# Antibody Fv substitutions against a putative Corynebacterium isochorismatase

Target, a putative isochorismatase from Corynebacterium (possibly a single domain of it): MEPITEDQLRGCVAETMKMEPAEIEVSEELYDQGMNSLQLVTVLTWLQEKGYDVSFADLAEDTRLTAWIELLDI

Starting Fv, numbered sequentially along each chain: VH: EVQLVQSGAEVKKPGESLKISCKGSGYTFTDYRIGWVRQMPGKGLEWMGIIIPANSVTRYSPSFQGQVTISADKSISTAYLQWSSLKASDTAMYYCARSDLMRVFRALDIWGQGTMVTVSS VL: DIQMTQSPSTLSASVGDRVTITCRASQSIRDKLAWYQQRPGKAPKLLIYKASSLESGVPSRFSGSGSGTEFTLTISSLQPDDFATYYCQHAGVAPPAFTFGQGTKVEIK

Modelled complex:
């Protein structure tokens, strides 16, 4: 089993939100950048498909990419 | 059998360096974090930090940041805890333990037997 | 940082007693709590993860409950092997500081 990378996570978020990866502000909440709950679930599902035991509540508690990087140890 | 086997007891003098080891066997080493826990004589458990051998990410408890170095060599399934200059207050039992890397929940499901470190003049 | 406070610090009990140990977190940790047993001279052993899930191989007399800030470990009928020190731990990432409670020593009465 191999952990995902920061670039893979950023790419998944960018694709889900229909943004370029460079447009994402990593230290601001994704909710404040236009992410909705369906998009959060899409990223959550992708993480679970990668093998992560993570919940909606785990991601929703702090939606900054920097917070998710710390949560996932990547 | 899944196990973590730690290096043997150490008796050291203040100012000496030390590196103790924790070797995993019976499982895929890179699927897990390795955490280090200190227990001073007669005291409770203190989380020191973790390492993720698969990607080299290391995180320290604020109380231990800058006091120790945690490292790993995944080619030999081994994690390390290291001091550059021991103090008498470092006298304690040191445990390593593993946590499933794919869980954001950091429970420590398998523990090493402990390494007693005694630092005295 | 989060503080984990156990009560009582020491508890005297007899074989067959129902034993309850409490752990309080200074902030909500949802279900991100683990319980450990440490017998004298031994390494800790995981008993309960995610507040209430029993670890494989742990006897069913052990159970955990709670969420948020208040958690309990219960031993329904204390056995001789259960005389040990028990620790709770915040095993999540948020809030930071993966701290153990100070421990609860269960002694023979």
């Amino acid at each position: 089993m191999e952990p995902i990378t920061e670039d893979q996570l950023r790419g998944c978020v960018a694709e889900t939100m229909k943004m370029e990866p460079a447009e994402i502000e990593v230290s601001e909440e994704l909710y404040d950048q236009g992410m909705n709950s369906l998009q959060l679930v899409t990223v959550l599902t992708w993480l679970q498909e990668k093998g992560y035991d993570v919940s909606f509540a785990d991601l929703a508690e702090d939606t900054r990419l920097t917070a998710w990087i710390e949560l996932l140890d990547i | 059998e899944v196990q973590l086997v730690q290096s043997g007891a150490e008796v050291k003098k203040p100012g000496e360096s030390l590196k103790i080891s924790c070797k995993g066997s019976g499982y895929t080493f890179t699927d897990y974090r390795i955490g280090w826990v200190r227990q001073m004589p007669g005291k409770g458990l203190e989380w020191m930090g973790i390492i993720i051998p698969a990607n080299s990410v290391t995180r320290y408890s604020p109380s231990f940041q800058g006091q120790v170095t945690i490292s790993a060599d995944k080619s030999i399934s081994t994690a390390y805890l290291q001091w550059s200059s021991l103090k008498a207050s470092d006298t304690a039992m040191y445990y390593c333990a593993r946590s499933d890397l794919m869980r954001v929940f950091r429970a420590l499901d398998i523990w090493g037997q402990g390494t007693m470190v005694t630092v005295s003049s | 940082d989060i503080q984990m406070t156990q009560s009582p610090s020491t508890l005297s009990a007899s074989v067959g007693d129902r034993v309850t140990i409490t752990c309080r977190a200074s902030q909500s940790i949802r279900d991100k709590l683990a319980w450990y047993q440490q017998r004298p001279g031994k390494a800790p052993k995981l008993l309960i993860y995610k507040a209430s899930s029993l670890e494989s191989g742990v006897p069913s007399r052990f159970s955990g409950s709670g969420s948020g800030t208040e958690f309990t470990l219960t031993i329904s009928s204390l056995q001789p092997d259960d005389f040990a020190t028990y620790y709770c731990q915040h095993a999540g990432v948020a809030p930071p500081a993966f701290t153990f409670g100070q421990g609860t020593k269960v002694e023979i009465k």

All structures and binding outcomes here were computed, and none was checked by experiment.

## Heavy-chain Val104 to Pro

Val104, in CDR-H3, rested against the target's Val54 and Leu71. Proline there was predicted to weaken binding greatly relative to the parent sequence (the best design so far), which was retained. The mutant could not be placed reliably on the target. Proline restricts the backbone and may have distorted the loop at this hydrophobic contact.

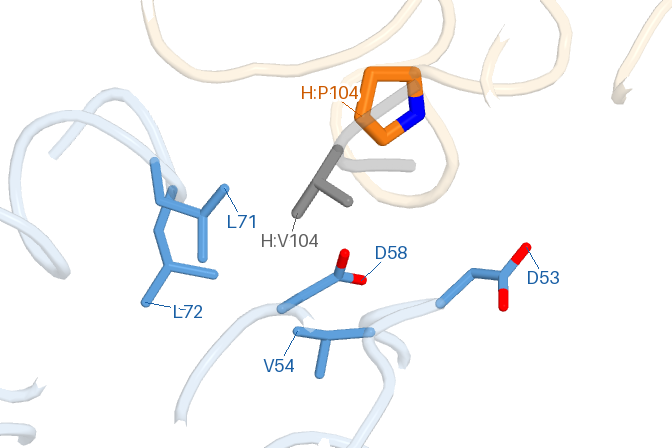
Heavy-chain Val104 (old side chain, gray) to Pro (new, orange), overlaid on the parent pose near target Val54 and Leu71 (blue). Only one of the repeated predictions is pictured each time, with dashes for its possible hydrogen bonds; the description keeps to bonds found in a majority of the models.

## Heavy-chain Ala54 to Ser

In CDR-H2, Ala54 lay against target Pro3. The substitution was computed to be strongly unfavorable and was dropped. No dependable binding mode emerged. A hydroxyl may suit the nonpolar proline ring poorly, although that hardly explains so large an effect.

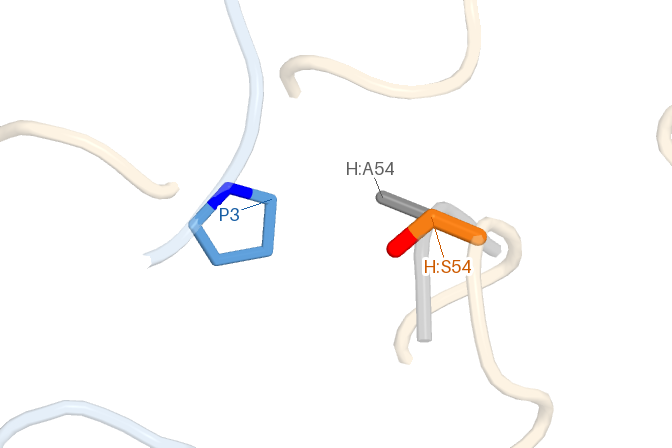
Heavy-chain Ala54 to Ser, overlaid on the parent pose beside target Pro3.

## Light-chain Val93 to Trp

Val93 of CDR-L3 touched Glu70 and Leu71 on a target helix. With tryptophan, predicted binding was much weaker, so valine stayed. The mutant's position was uncertain, plausibly because the indole ring needed more room than the helix left.

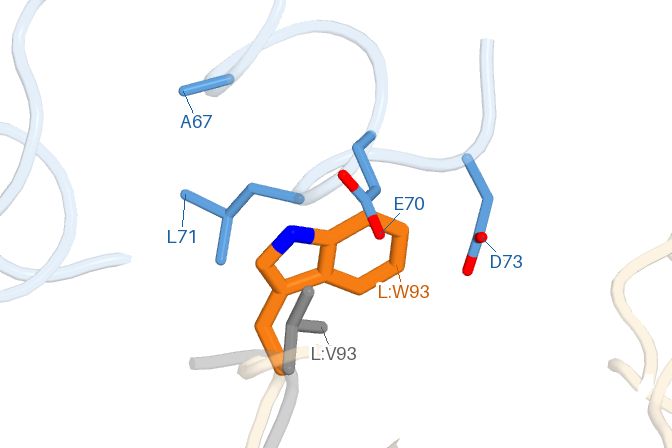
Light-chain Val93 to Trp, superimposed on the parent pose near target Glu70 and Leu71.

## Heavy-chain Ile50 to Ala and light-chain Arg30 to Leu

Heavy-chain Ile50 (CDR-H2) only grazed target Asp73, while light-chain Arg30 (CDR-L1) lay against target Ala57 and formed salt bridges with Asp58 and Glu61. The pair was computed to be highly unfavorable and was discarded.

Ala50 had no stable contact, and Leu30 just brushed Glu61. Heavy-chain Arg33 gained packing against Asp73, but heavy-chain Asn55 and Arg103 lost their contacts. Removing a positive charge from an acidic helix was a likely cost, though neither substitution was tested alone.

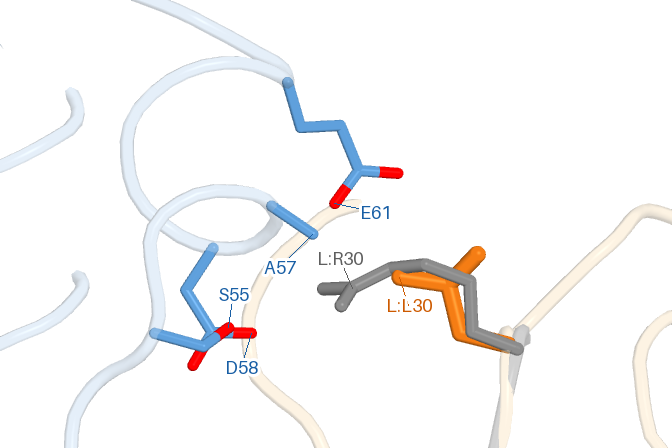
Light-chain Arg30 to Leu, with target Ala57, Asp58 and Glu61.

## Light-chain Val93 to Ile

This substitution added a single carbon to the valine that met target Glu70 and Leu71. It was predicted to weaken binding sharply and was not kept. As with tryptophan, no reliable pose was found, suggesting little tolerance for anything larger than valine.

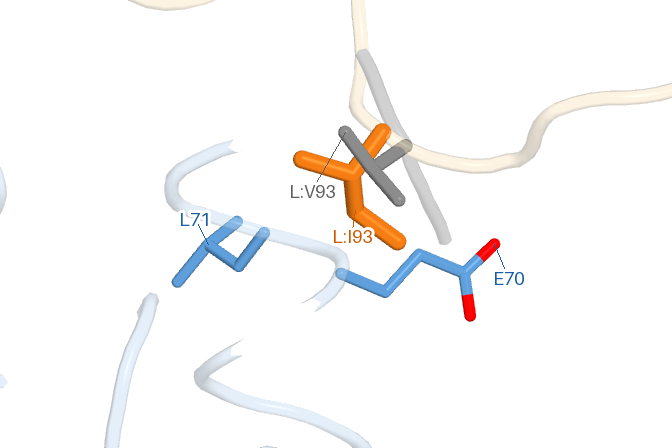
Light-chain Val93 to Ile, overlaid on the parent pose by target Glu70 and Leu71.

## Heavy-chain Asn55 to Ser and Arg106 to Ser

Asn55 (CDR-H2) touched target Pro3 and hydrogen-bonded to the Asp73 backbone. Arg106 (CDR-H3) formed a salt bridge with Asp73 and hydrogen-bonded to the backbone of target Glu70 and Leu71. The double mutant was computed to be far less favorable than the parent sequence, which stood. Its placement was unresolved. Short, neutral serines probably could not reproduce this network, but their separate effects were unknown.

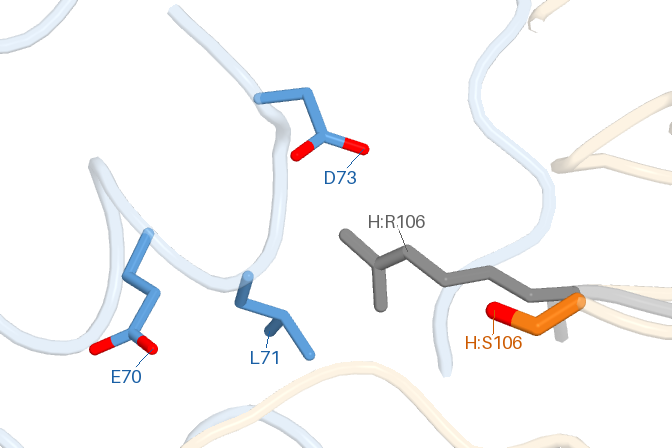
Heavy-chain Arg106 to Ser, superimposed on the parent pose with target Glu70, Leu71 and Asp73.

## Heavy-chain Ile52 to Phe and Val104 to Ile

Ile52 (CDR-H2) sat against target Asp73, and Val104 against target Val54 and Leu71. Together the substitutions were predicted to weaken binding severely, and both were dropped. The complex could not be modelled with confidence. Both side chains grew, so crowding at either site was possible.

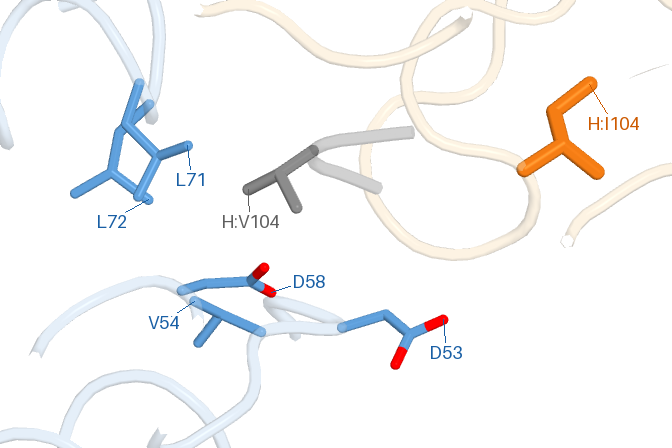
Heavy-chain Val104 to Ile, overlaid on the parent pose near target Val54 and Leu71.

## Light-chain Ala94 to Arg

Ala94, in CDR-L3, made only glancing contact with target Glu61. Arginine was predicted to strengthen binding, and this mutant became the parent sequence. Arg94 lay along target Glu61 and Ala67 and formed salt bridges with Asp62 and Glu70. Reaching acidic groups that alanine had left unused apparently outweighed the nearby like charge of target Arg64.

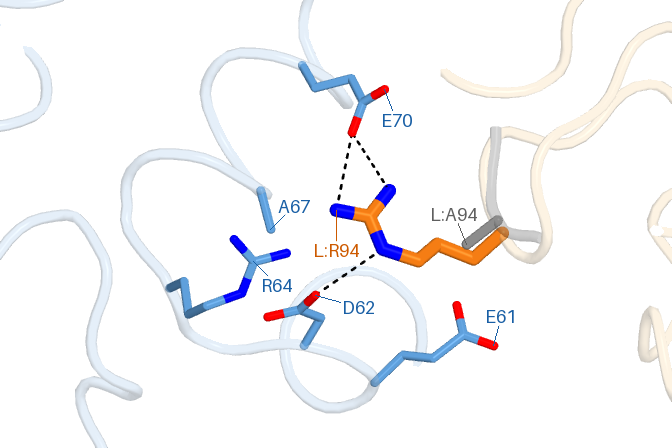
Light-chain Ala94 to Arg, among target Glu61, Asp62, Arg64, Ala67 and Glu70.

## Heavy-chain Val57 to His

In the new parent sequence, Val57 (CDR-H2) contacted the target's last residues, Asp73 and Ile74. Histidine was computed to be very unfavorable and was not adopted. No trustworthy pose resulted; the larger, more polar ring may have fitted badly against Ile74.

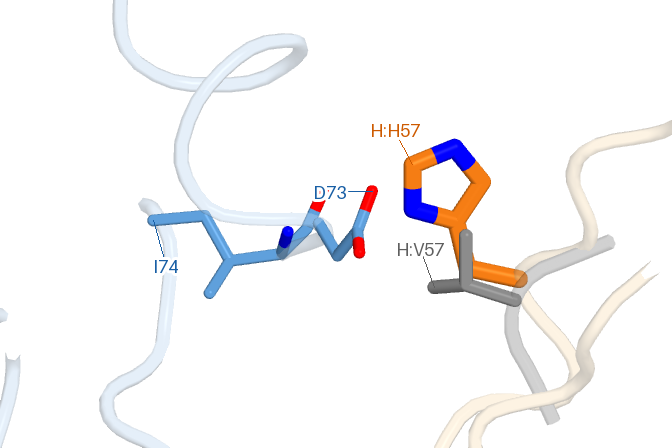
Heavy-chain Val57 to His, beside target Asp73 and Ile74.

## Heavy-chain Arg106 to Glu

Arg106 paired with target Asp73 and donated a hydrogen bond to the Leu71 backbone. Reversing its charge was predicted to weaken binding drastically, so arginine remained. The mutant had no well-defined placement. Glutamate would be expected to repel Asp73 and could not donate that hydrogen bond.

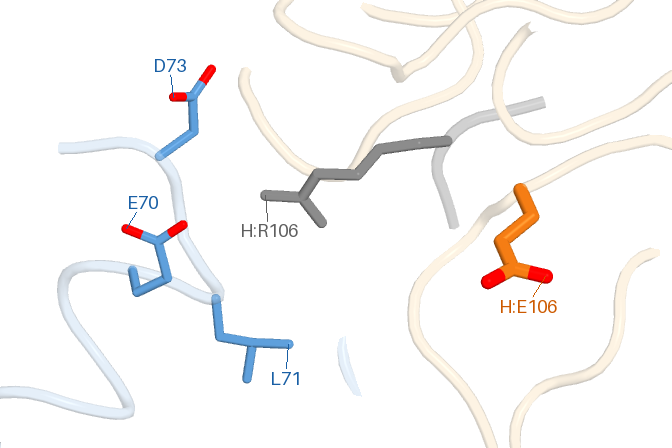
Heavy-chain Arg106 to Glu, with target Glu70, Leu71 and Asp73.

## Heavy-chain Val104 to Asn

Here a polar amide replaced the valine touching target Val54 and Leu71. The computed effect was strongly unfavorable, leaving the parent sequence unchanged.

Asn104 kept those contacts and added a hydrogen bond to target Asp58. However, heavy-chain Arg59 lost its packing on Glu70, heavy-chain Arg103 its salt bridge to Asp53, and heavy-chain Arg106 its bond to the Leu71 backbone. The new bond probably did not repay these losses and the cost of placing an amide against hydrophobic residues.

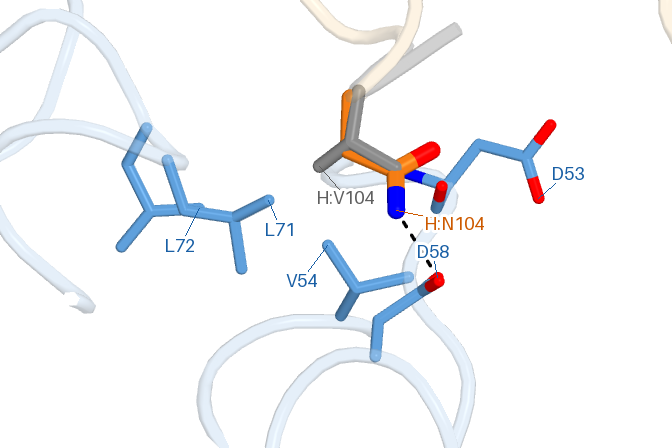
Heavy-chain Val104 to Asn, near target Val54, Asp58 and Leu71.

## Heavy-chain Val104 to Arg

The same valine, against target Val54 and Leu71, was exchanged for a long, charged residue. Predicted binding fell far below that of the parent sequence, and valine was kept. No convincing pose was obtained. Despite the target's nearby aspartates, this spot seemed to prefer valine's compact, nonpolar shape.

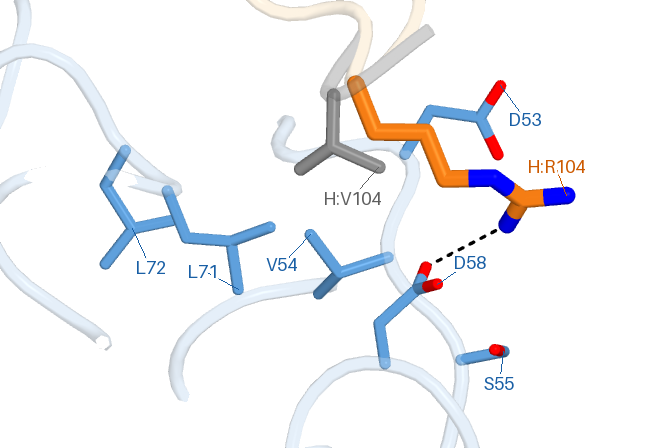
Heavy-chain Val104 to Arg, with target Asp53, Val54, Asp58 and Leu71.

## Heavy-chain Met102 to Arg

Met102 (CDR-H3) lay against target Met1, Gly51 and Tyr52, and its backbone hydrogen-bonded to that of Asp53. The substitution was computed to be favorable and joined light-chain Arg94 in the parent sequence.

Arg102 kept the backbone bond and the Met1 contact. Heavy-chain Val104 gained contact with target Asp58, while heavy-chain Leu101 loosened from Pro3 and Arg106 lost its bond to Leu71. These shifts did not clearly explain the gain; added positive charge near an acidic target may have helped.

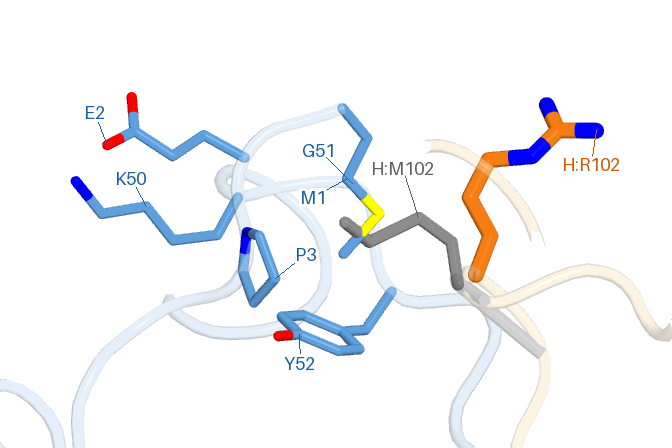
Heavy-chain Met102 to Arg, beside target Met1, Gly51 and Tyr52.

## Heavy-chain Ile52 to Val and Leu101 to Ile

Ile52 rested on target Asp73, and Leu101 (CDR-H3) now only skimmed target Met1, Pro3 and Tyr52. This pair was predicted to strengthen binding, and both substitutions were carried forward. Val52 still met Asp73, while Ile101 settled against Met1 and Pro3. A closer nonpolar fit at the target's N-terminus was a plausible reason, but the credit could not be divided.

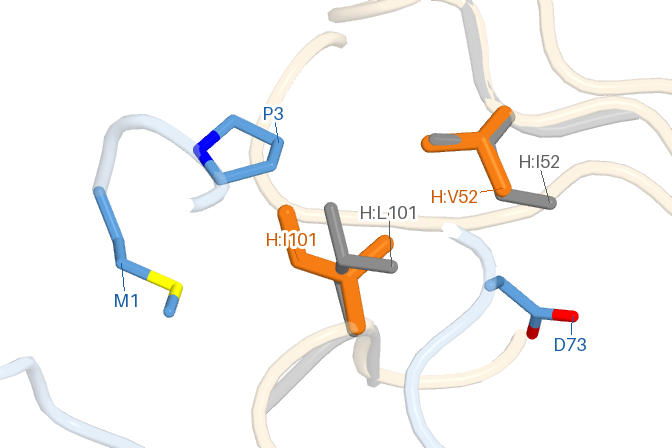
Heavy-chain Ile52 to Val and Leu101 to Ile, with target Met1, Pro3 and Asp73.

## Heavy-chain Arg59 to Lys

Arg59 (CDR-H2) ran alongside target Glu70 and formed a salt bridge with Asp73. Lysine left predicted binding essentially unchanged and was not taken up. It preserved the salt bridge and traded the packing for a hydrogen bond to the Glu70 backbone, suggesting that either positive side chain could serve.

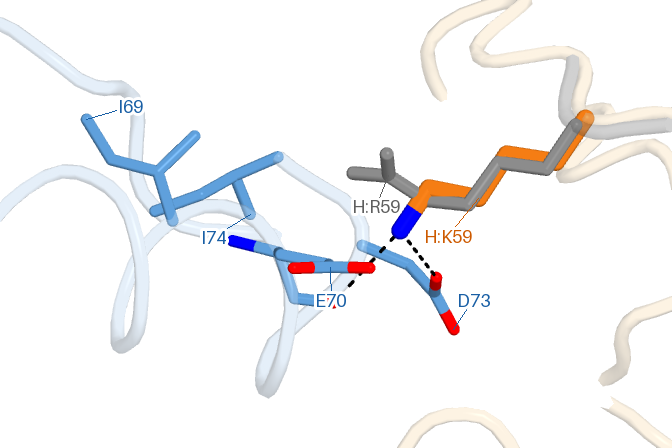
Heavy-chain Arg59 to Lys, near target Glu70 and Asp73.

## Heavy-chain Arg102 to Lys

In the current parent sequence, Arg102 touched target Met1 and Gly51 and shared a backbone hydrogen bond with Asp53. The lysine mutant was computed to be about neutral, so arginine stayed.

Lys102 kept that bond, lay against target Gly51 and Tyr52, and hydrogen-bonded to the backbone of target Glu2 and Lys50. Heavy-chain Arg106 regained its Leu71 bond and light-chain Lys50 paired with Asp53, but heavy-chain Ile101 lost Met1 and Val104 lost Asp58. The gains and losses seemingly cancelled.

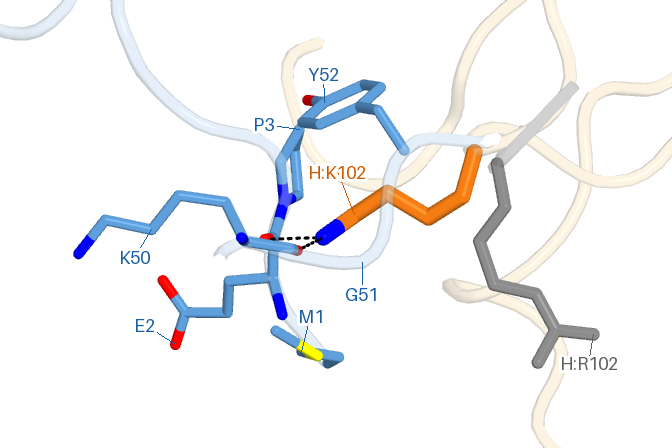
Heavy-chain Arg102 to Lys, among target Met1, Glu2, Lys50, Gly51 and Tyr52.

## Heavy-chain Val52 to Asn and Val104 to Ile

Val52 contacted target Asp73, and Val104 contacted target Val54, Asp58 and Leu71. The combination was predicted to weaken binding and was set aside.

Asn52 hydrogen-bonded to the Asp73 backbone, and heavy-chain Arg59 to that of target Ile69. Ile104 no longer met Val54, and heavy-chain Ile101 lost Pro3. Nonpolar packing may have been worth more than the new bonds, though neither substitution was isolated.

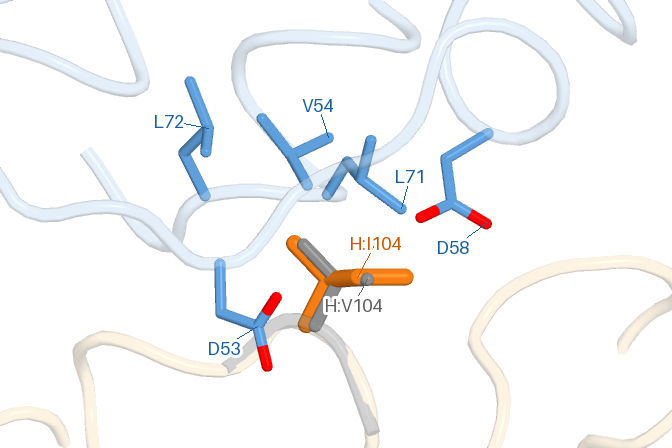
Heavy-chain Val104 to Ile, with target Val54, Asp58 and Leu71.

## Final design and target preferences

The best design carried light-chain Ala94 to Arg and heavy-chain Ile52 to Val, Leu101 to Ile and Met102 to Arg. It was predicted, with a confidently modelled interface, to bind far more strongly than the starting Fv.

Final sequence: VH: EVQLVQSGAEVKKPGESLKISCKGSGYTFTDYRIGWVRQMPGKGLEWMGIIVPANSVTRYSPSFQGQVTISADKSISTAYLQWSSLKASDTAMYYCARSDIRRVFRALDIWGQGTMVTVSS VL: DIQMTQSPSTLSASVGDRVTITCRASQSIRDKLAWYQQRPGKAPKLLIYKASSLESGVPSRFSGSGSGTEFTLTISSLQPDDFATYYCQHAGVRPPAFTFGQGTKVEIK

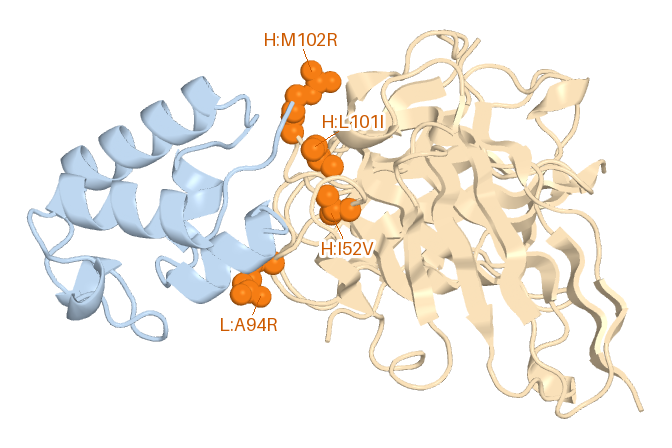
The final complex, with the target in pale blue, the Fv in pale orange and the substituted side chains as orange spheres.

The predictions favored positive side chains facing the target's acidic groups. Heavy-chain Arg33, Arg59 and Arg106 converged on Asp73, with lysine an equal alternative at 59. Light-chain Arg30 and Lys32 met Asp58, Arg30 also met Glu61, and light-chain Arg94 reached Asp62 and Glu70. Arginine or lysine suited heavy-chain 102, whose backbone bonded to target Asp53.

Elsewhere they favored compact nonpolar residues: heavy-chain Val104 and light-chain Val93 against target Leu71, heavy-chain Val52 and Val57 at the target's C-terminus, and heavy-chain Ala54 and Ile101 against Pro3. They argued against enlarging these valines, putting proline or polar residues at heavy-chain 104, adding a hydroxyl at heavy-chain 54, or giving up the positive charges facing the target's acidic residues.